Mutating an antibody Fv against a PPOX class oxidoreductase

The target is a PPOX class F420-dependent oxidoreductase from a Chloroflexota bacterium.

Target sequence: MATNGTLSAAEREFISAVRFGVLATIGHDGTPQQTVMWYDVRGDQIMMNTTADRIKRGNIQRDPRVSICIEEGYKYVTLRGVVAEIIDEPEAALNDILSLAVRYNPGTTPADHTQFLGQARQTLLIRIDRVLSNGLGG

Starting Fv: VH: EVQLVESGGGLVQPGGSLRLSCAASGFSFRYYYMSWVRQAPGKGLEWVSVINPNGPTHYADSVKGRFTISRHNSKNTLYLQMNSLRAEDTAVYYCARNFISPSVWGQGTTVTVSS VL: DIVMTQSPSFLSASVGDRVTITCRASQGTGDLYAWYQQKPGKAPKLLIYATSRLRSGVPSRFSGSGSGTEFTLTISSLQPEDFATYYCQQFTKSDRITFGQGTKLEIK

Modelled complex:
Amino acid sequence: MATNGTLSAAEREFISAVRFGVLATIGHDGTPQQTVMWYDVRGDQIMMNTTADRIKRGNIQRDPRVSICIEEGYKYVTLRGVVAEIIDEPEAALNDILSLAVRYNPGTTPADHTQFLGQARQTLLIRIDRVLSNGLGG
Amino acid sequence: EVQLVESGGGLVQPGGSLRLSCAASGFSFRYYYMSWVRQAPGKGLEWVSVINPNGPTHYADSVKGRFTISRHNSKNTLYLQMNSLRAEDTAVYYCARNFISPSVWGQGTTVTVSS
Amino acid sequence: DIVMTQSPSFLSASVGDRVTITCRASQGTGDLYAWYQQKPGKAPKLLIYATSRLRSGVPSRFSGSGSGTEFTLTISSLQPEDFATYYCQQFTKSDRITFGQGTKLEIK
Repeated sequence: MATNGTLSAAEREFISAVRFGVLATIGHDGTPQQTVMWYDVRGDQIMMNTTADRIKRGNIQRDPRVSICIEEGYKYVTLRGVVAEIIDEPEAALNDILSLAVRYNPGTTPADHTQFLGQARQTLLIRIDRVLSNGLGG
Repeated sequence: EVQLVESGGGLVQPGGSLRLSCAASGFSFRYYYMSWVRQAPGKGLEWVSVINPNGPTHYADSVKGRFTISRHNSKNTLYLQMNSLRAEDTAVYYCARNFISPSVWGQGTTVTVSS
Repeated sequence: DIVMTQSPSFLSASVGDRVTITCRASQGTGDLYAWYQQKPGKAPKLLIYATSRLRSGVPSRFSGSGSGTEFTLTISSLQPEDFATYYCQQFTKSDRITFGQGTKLEIK
């Protein structure tokens, strides 16, 4: 059932587990385009991290409206919202991609993920405007 | 302009308590890791604590159990509650933005623990 | 816990000199080293993060390098405004920050 951007306890528990998010953005011609993304829940928003070049050429700069689907087979949560803020301070964006890397590779530390140290990263903070879920019964 | 302004330092007796505040402005405070770092007179830098935007906290062994870091996101304010203060806690306390390599620092607030 | 040792603890050098400060960790945690400059009565200023990345606005005469347990800060041509204390910093595997004891750099 959709809510006005407020996650229920069950929805928050579901998306707080380590899962992949499918990020949908609005393409140049209005066509939806989708990418599989790491994410984390940050208060009442979703955090994702990407390279600066994708943001500069990407759909988000043209139209910040997004949708995120997070699923486990017959269970899913769909989040509709907007990219409300882009954090482009290099030190903060690096911290965020390293935190995501640790989240998706448990048992590692930030120092194990040196592949990101040379990249120009940006953090996306996505405000949730609508929540739709299915199959989250106990 | 990004700014961090610490306050709440002062003179306190051993065993006493103080609460430090750090007022943040010029950035979306609620989304950043925030740290406390201290510097005893004439000494080097010592990390004290960090708080994750979502709430999880970490502490240096020297302050664990006595100090509590917290944040109030709607007020853009970071706090450090210091209990059971000791003479060795005497230092300038800096508030800093980020964790892995703190990048923006306040000018500090001085805590003196002395009889 | 990880001990960070800087060398030298004190350095006297002339304007125009190439200066190198070394930081040695008791245990390596990858390339998450940073370098800070602190002038008397002022807060530290981040110069280098992730071992070798120069922070925006920091002069290009500053550079960082290293791997494993040994990391260096180099000032290629010392300027009068570089008179300060320099700290290295490591982010440890236990999600903590450890600083070196500092290097006081004096001109002349």

The site combines a strand-and-loop patch around R42 and E85, an acidic stretch from E89 into the helix carrying E91 and N95, and a segment from P110 to Q119. Target residues have no prefix, while H: and L: mark the binder's heavy and light chains, each numbered sequentially. Every structure here is modelled, and every verdict on binding is a prediction from that model rather than a measurement. Each trial is compared with the parent, the best design so far.

Trial 1 combines H:Y31→R, H:Y33→F and H:R97→Y, and is much less likely to bind, by the model. In the parent, H:Y31 lies against R42, Q45 and L125, H:Y33 rests on N95, and H:R97 forms a salt bridge with E89. The variant has no reliable pose. Placing a positive charge beside R42 while removing one from E89 is plausibly costly, but the mutations cannot be judged separately.

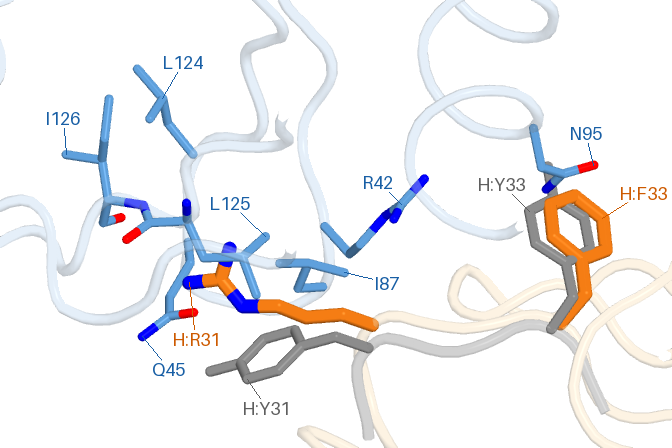
H:Y31→R and H:Y33→F overlaid on the parent's pose near R42, Q45, N95 and L125, with old side chains gray, new ones orange and target residues blue. The close-ups each come from a single predicted structure, whose polar contacts are dashed; the text counts only contacts that most of the models share.

Trial 2 makes L:D31→N, L:F91→Y and L:K93→R. It ranks far worse. L:F91 sits against P110 in the parent, while L:D31 only grazes T114 and L117, and L:K93 grazes T109. A hydroxyl may fit poorly by the nonpolar proline ring, but the model cannot place this variant with confidence, so that remains a guess.

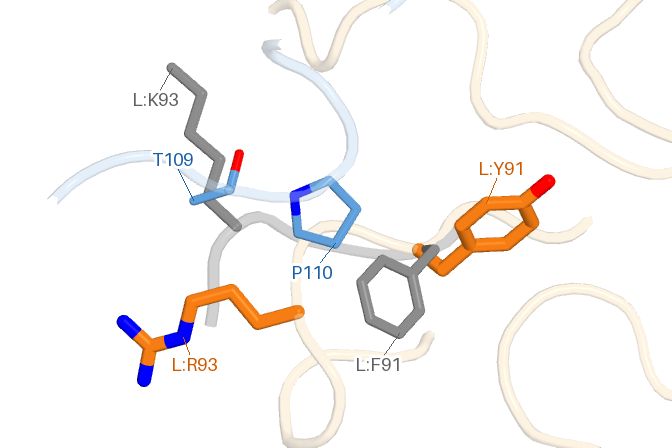
L:K93→R and L:F91→Y overlaid on the parent's pose beside T109 and P110.

Trial 3, with H:Y31→F, H:I100→V and L:K93→R, is predicted to improve binding. H:F31 gives up the tyrosine's hydrogen bond and packing with Q45 but keeps its backbone hydrogen bond to R42 and its packing against R42 and L125. The shorter H:V100 leaves L98 and P110, stays on N95 and gains a backbone hydrogen bond to it. L:R93 reaches A111 and forms a salt bridge with D112, while L:L32 loses L98. The new charge pair is an attractive explanation, though no mutation is isolated. All three are carried into the new parent.

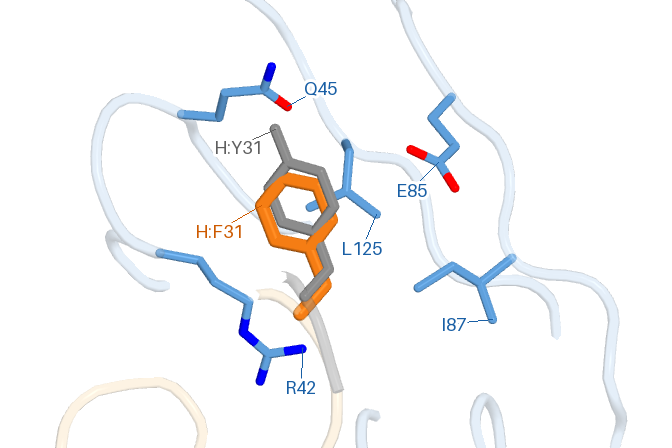
H:Y31→F with R42, Q45, E85, I87 and L125.

Trial 4 pairs L:A50→P with the reversion L:R93→K and is predicted to be strongly deleterious. No dependable pose emerges. Proline could distort the loop where L:A50 meets L117, and lysine may not reproduce the arginine's contacts with A111 and D112. Either or both could be responsible.

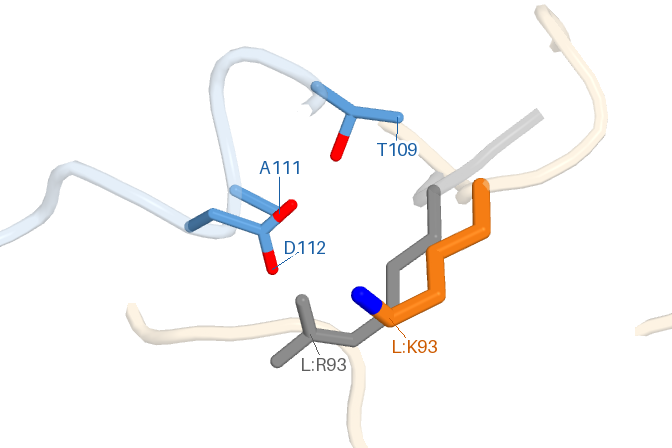
L:R93→K overlaid on the parent's pose near T109, A111 and D112.

Trial 5 introduces H:H58→N, H:F99→Y and L:T29→S, a set expected to hurt a great deal. In the parent, H:H58 has no lasting target contact, L:T29 brushes A111, and H:F99 lies against N95. The variant's placement is uncertain, but H:F99 is the most engaged of these residues and so the natural suspect.

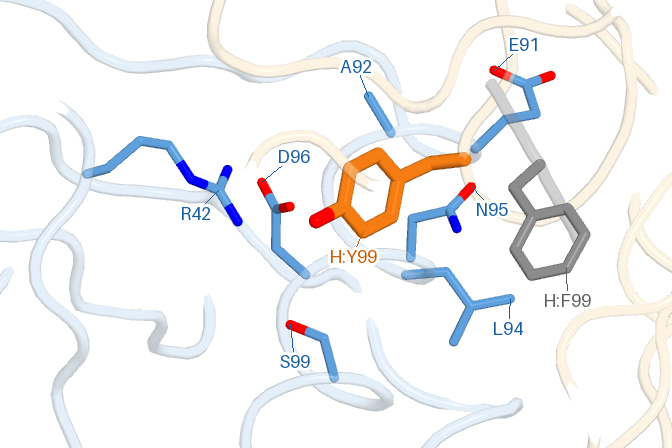
H:F99→Y overlaid on the parent's pose near E91, A92, N95 and D96.

Trial 6 tests H:F99→Y alone, and it ranks far worse. The tyrosine hardly reaches N95, where phenylalanine packed, and L:R93 loses its packing against A111. The added hydroxyl apparently cannot be accommodated without shifting the interface. This mutation could be enough to account for trial 5.

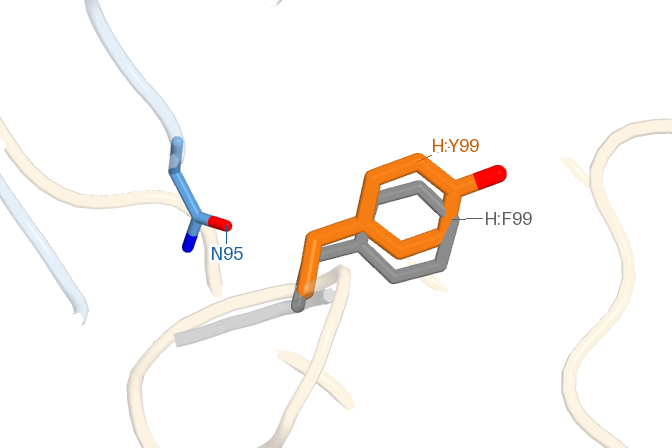
H:F99→Y beside N95.

In trial 7, H:S101→Y is predicted to impair binding severely. The serine has no persistent target contact, and the tyrosine gains only a glancing one with L117. These contacts do not explain the size of the drop, although a bulky ring might disturb the shape of CDR-H3.

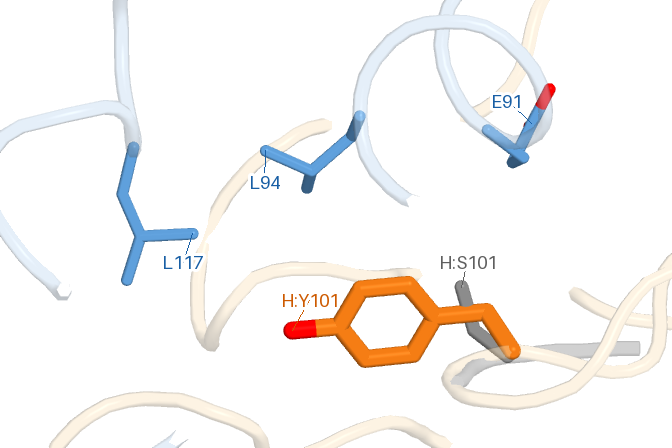
H:S101→Y with E91, L94 and L117.

Trial 8 takes H:H58→N and L:T29→S together. The variant is more likely to bind, by the model. H:N58 stays clear of the target like the histidine, and L:S29 brushes A111 like the threonine. Elsewhere, L:L32 regains its packing against L98. Any benefit appears indirect and cannot be assigned to either mutation, and both join the parent.

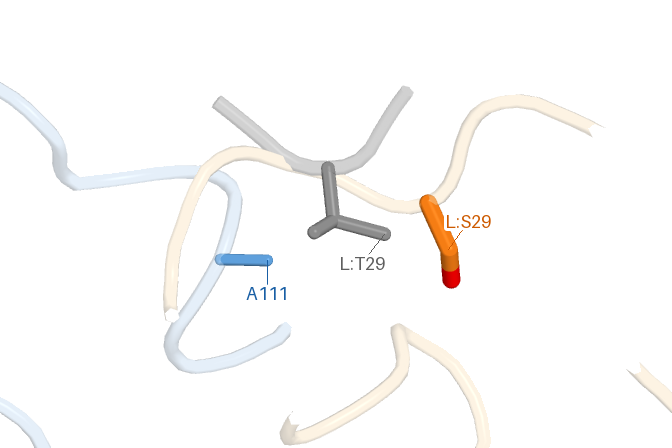
L:T29→S beside A111.

Trial 9 makes L:D31→G, which is predicted to be beneficial. Aspartate and glycine both merely skim L117, and L:L32 loses L98 again, so the contacts offer no clear reason. Removing a carboxylate near a leucine, on an acidic target surface, may help, as may glycine's backbone freedom. L:G31 is carried forward.

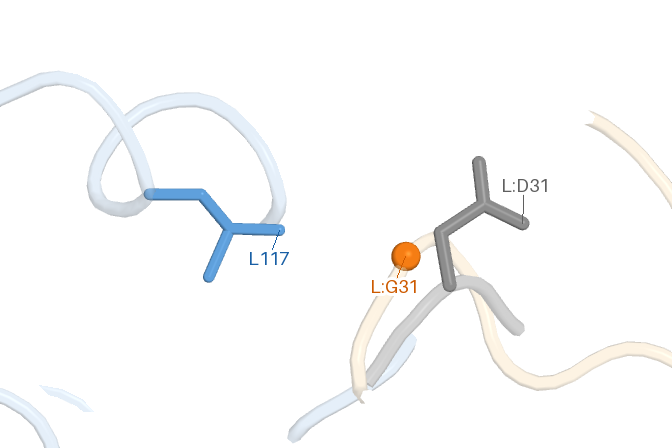
L:D31→G beside L117.

Trial 10 combines H:R97→K with L:S29→Y and ranks far worse. The lysine keeps the salt bridge with E89, the tyrosine settles against A111, and L:R93 adds packing with T109. However, H:V100 loses its backbone hydrogen bond to N95, H:S103 its packing with E91, and L:Y49 its packing with P90. The pattern suggests that contact gained at the edge does not make up for a loosened central helix, whichever mutation causes it.

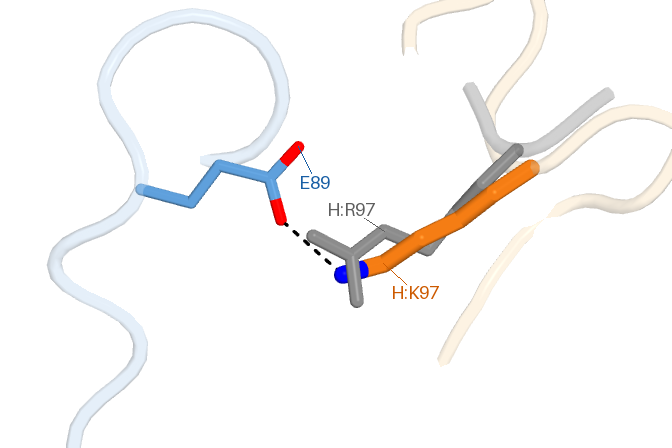
H:R97→K beside E89.

Trial 11 brings in H:N98→I, H:S103→P and L:G31→L. The model finds it much less likely to bind and gives no trustworthy pose. In this parent, H:N98 and H:S103 both hydrogen-bond to E89, and they rest against A92 and E91 respectively. Neither isoleucine nor proline can donate a side-chain hydrogen bond, which may leave E89 short of partners. Leucine also adds bulk near L117, and its share of the effect is unknown.

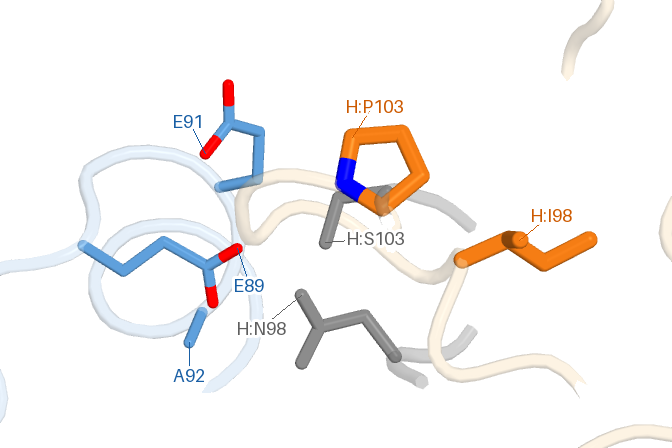
H:N98→I and H:S103→P overlaid on the parent's pose near E89, E91 and A92.

Trial 12, with H:F31→L, L:S29→T and L:R55→Q, is expected to hurt substantially. The parent's H:F31 now spreads across R42, Q45, E85 and L125, a surface leucine may cover less well. Glutamine cannot retain the salt bridge from L:R55 to E91, while threonine restores the starting residue near A111. With the variant's pose unresolved, these explanations are tentative.

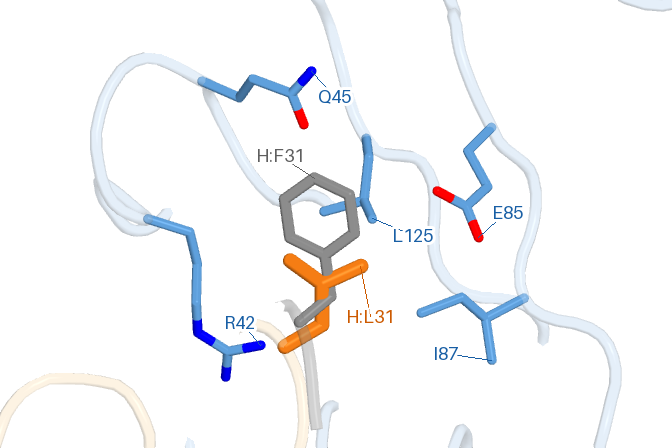
H:F31→L with R42, Q45, E85, I87 and L125.

Trial 13 applies H:F31→W, H:F99→L and L:R55→S, and is predicted to impair binding sharply. Tryptophan keeps the contacts with R42, Q45 and L125, reaches I87 and hydrogen-bonds to E85. H:L99 packs against N95 in place of the backbone hydrogen bond that H:F99 makes in this parent. L:S55 offers E91 a hydrogen bond instead of a salt bridge. H:Y32 gains a hydrogen bond to E89, but H:N98 and H:S103 lose theirs, and H:V100 stops packing against N95. The losses along the helix probably outweigh the gains, so tryptophan itself is not shown to be harmful.

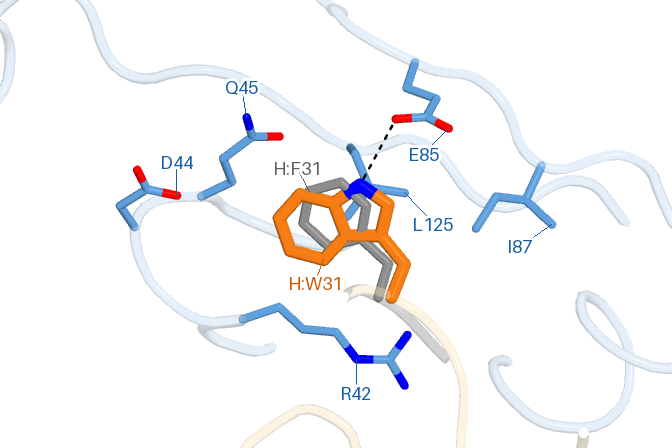
H:F31→W with R42, Q45, E85, I87 and L125.

With H:P53→I in trial 14, the design ranks far worse. Proline rests against R42, whereas isoleucine meets the target's S99 and V102. H:F31 loses its backbone hydrogen bond to R42 and its packing with Q45, and H:V100 loses its packing with N95. The binder seems to shift, suggesting that the compact, rigid proline helps seat the heavy chain against R42.

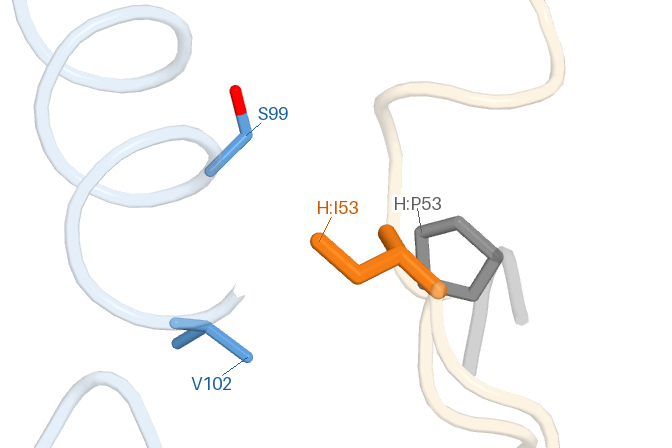
H:P53→I near the target's S99 and V102, with the parent overlaid on the new pose.

Trial 15 makes H:S103→G, which is predicted to be strongly deleterious. Glycine removes the side chain that hydrogen-bonds to E89 and lies against E91, and the model no longer settles on a pose. Together with trial 11, this suggests that the small hydroxyl matters, although extra loop flexibility could also contribute.

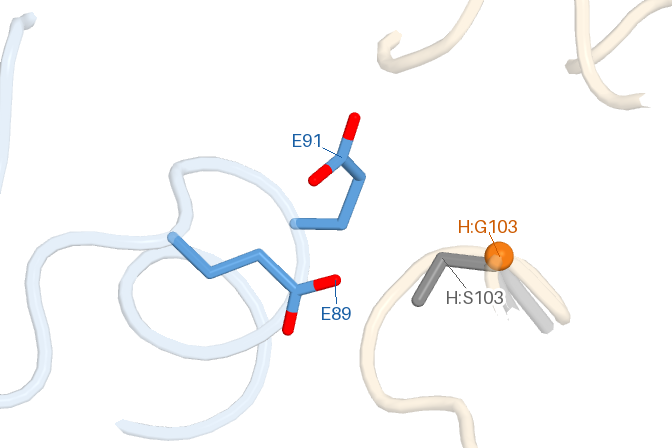
H:S103→G overlaid on the parent's pose beside E89 and E91.

The best design overall comes from trial 9 and carries H:Y31→F, H:H58→N, H:I100→V, L:T29→S, L:D31→G and L:K93→R. It ranks far better than the start, and its interface is predicted with confidence.

Final Fv: VH: EVQLVESGGGLVQPGGSLRLSCAASGFSFRFYYMSWVRQAPGKGLEWVSVINPNGPTNYADSVKGRFTISRHNSKNTLYLQMNSLRAEDTAVYYCARNFVSPSVWGQGTTVTVSS VL: DIVMTQSPSFLSASVGDRVTITCRASQGSGGLYAWYQQKPGKAPKLLIYATSRLRSGVPSRFSGSGSGTEFTLTISSLQPEDFATYYCQQFTRSDRITFGQGTKLEIK

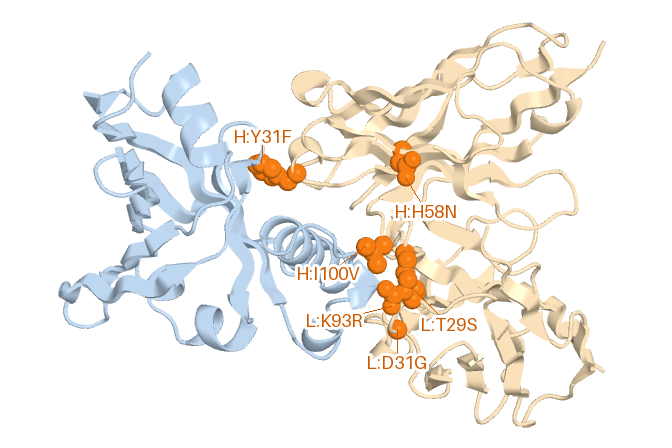
The final complex, with the target pale blue, the binder pale orange and side chains that differ from the start as orange spheres.

The predictions favor a binder that meets this target's carboxylates with positive charges and hydrogen-bond donors. At the center, H:R97, H:N98 and H:S103 surround E89, and L:R55 pairs with E91. Toward the edges, L:R93 pairs with D112, H:R30 with D44, and H:S28 hydrogen-bonds to E85. Of these positions, only H:S103 is tested alone.

The modelled interface also favors close-fitting nonpolar groups: phenylalanine at H:31 over R42 and L125, proline at H:53 beside R42, and H:F99 and H:V100 with backbone hydrogen bonds to N95. L:Y49 covers P90, E91 and L94, while L:L32, L:A50 and L:F91 cover P110, A111 and L117 between them. Small, uncharged residues appear to suit L:29 and L:31.

The clearest changes to avoid, by the model, are tyrosine at H:99 or H:101, isoleucine at H:53 and glycine at H:103. More broadly, the predictions favor preserving the contacts with E89, E91 and N95 over adding bulk to gain new ones nearby.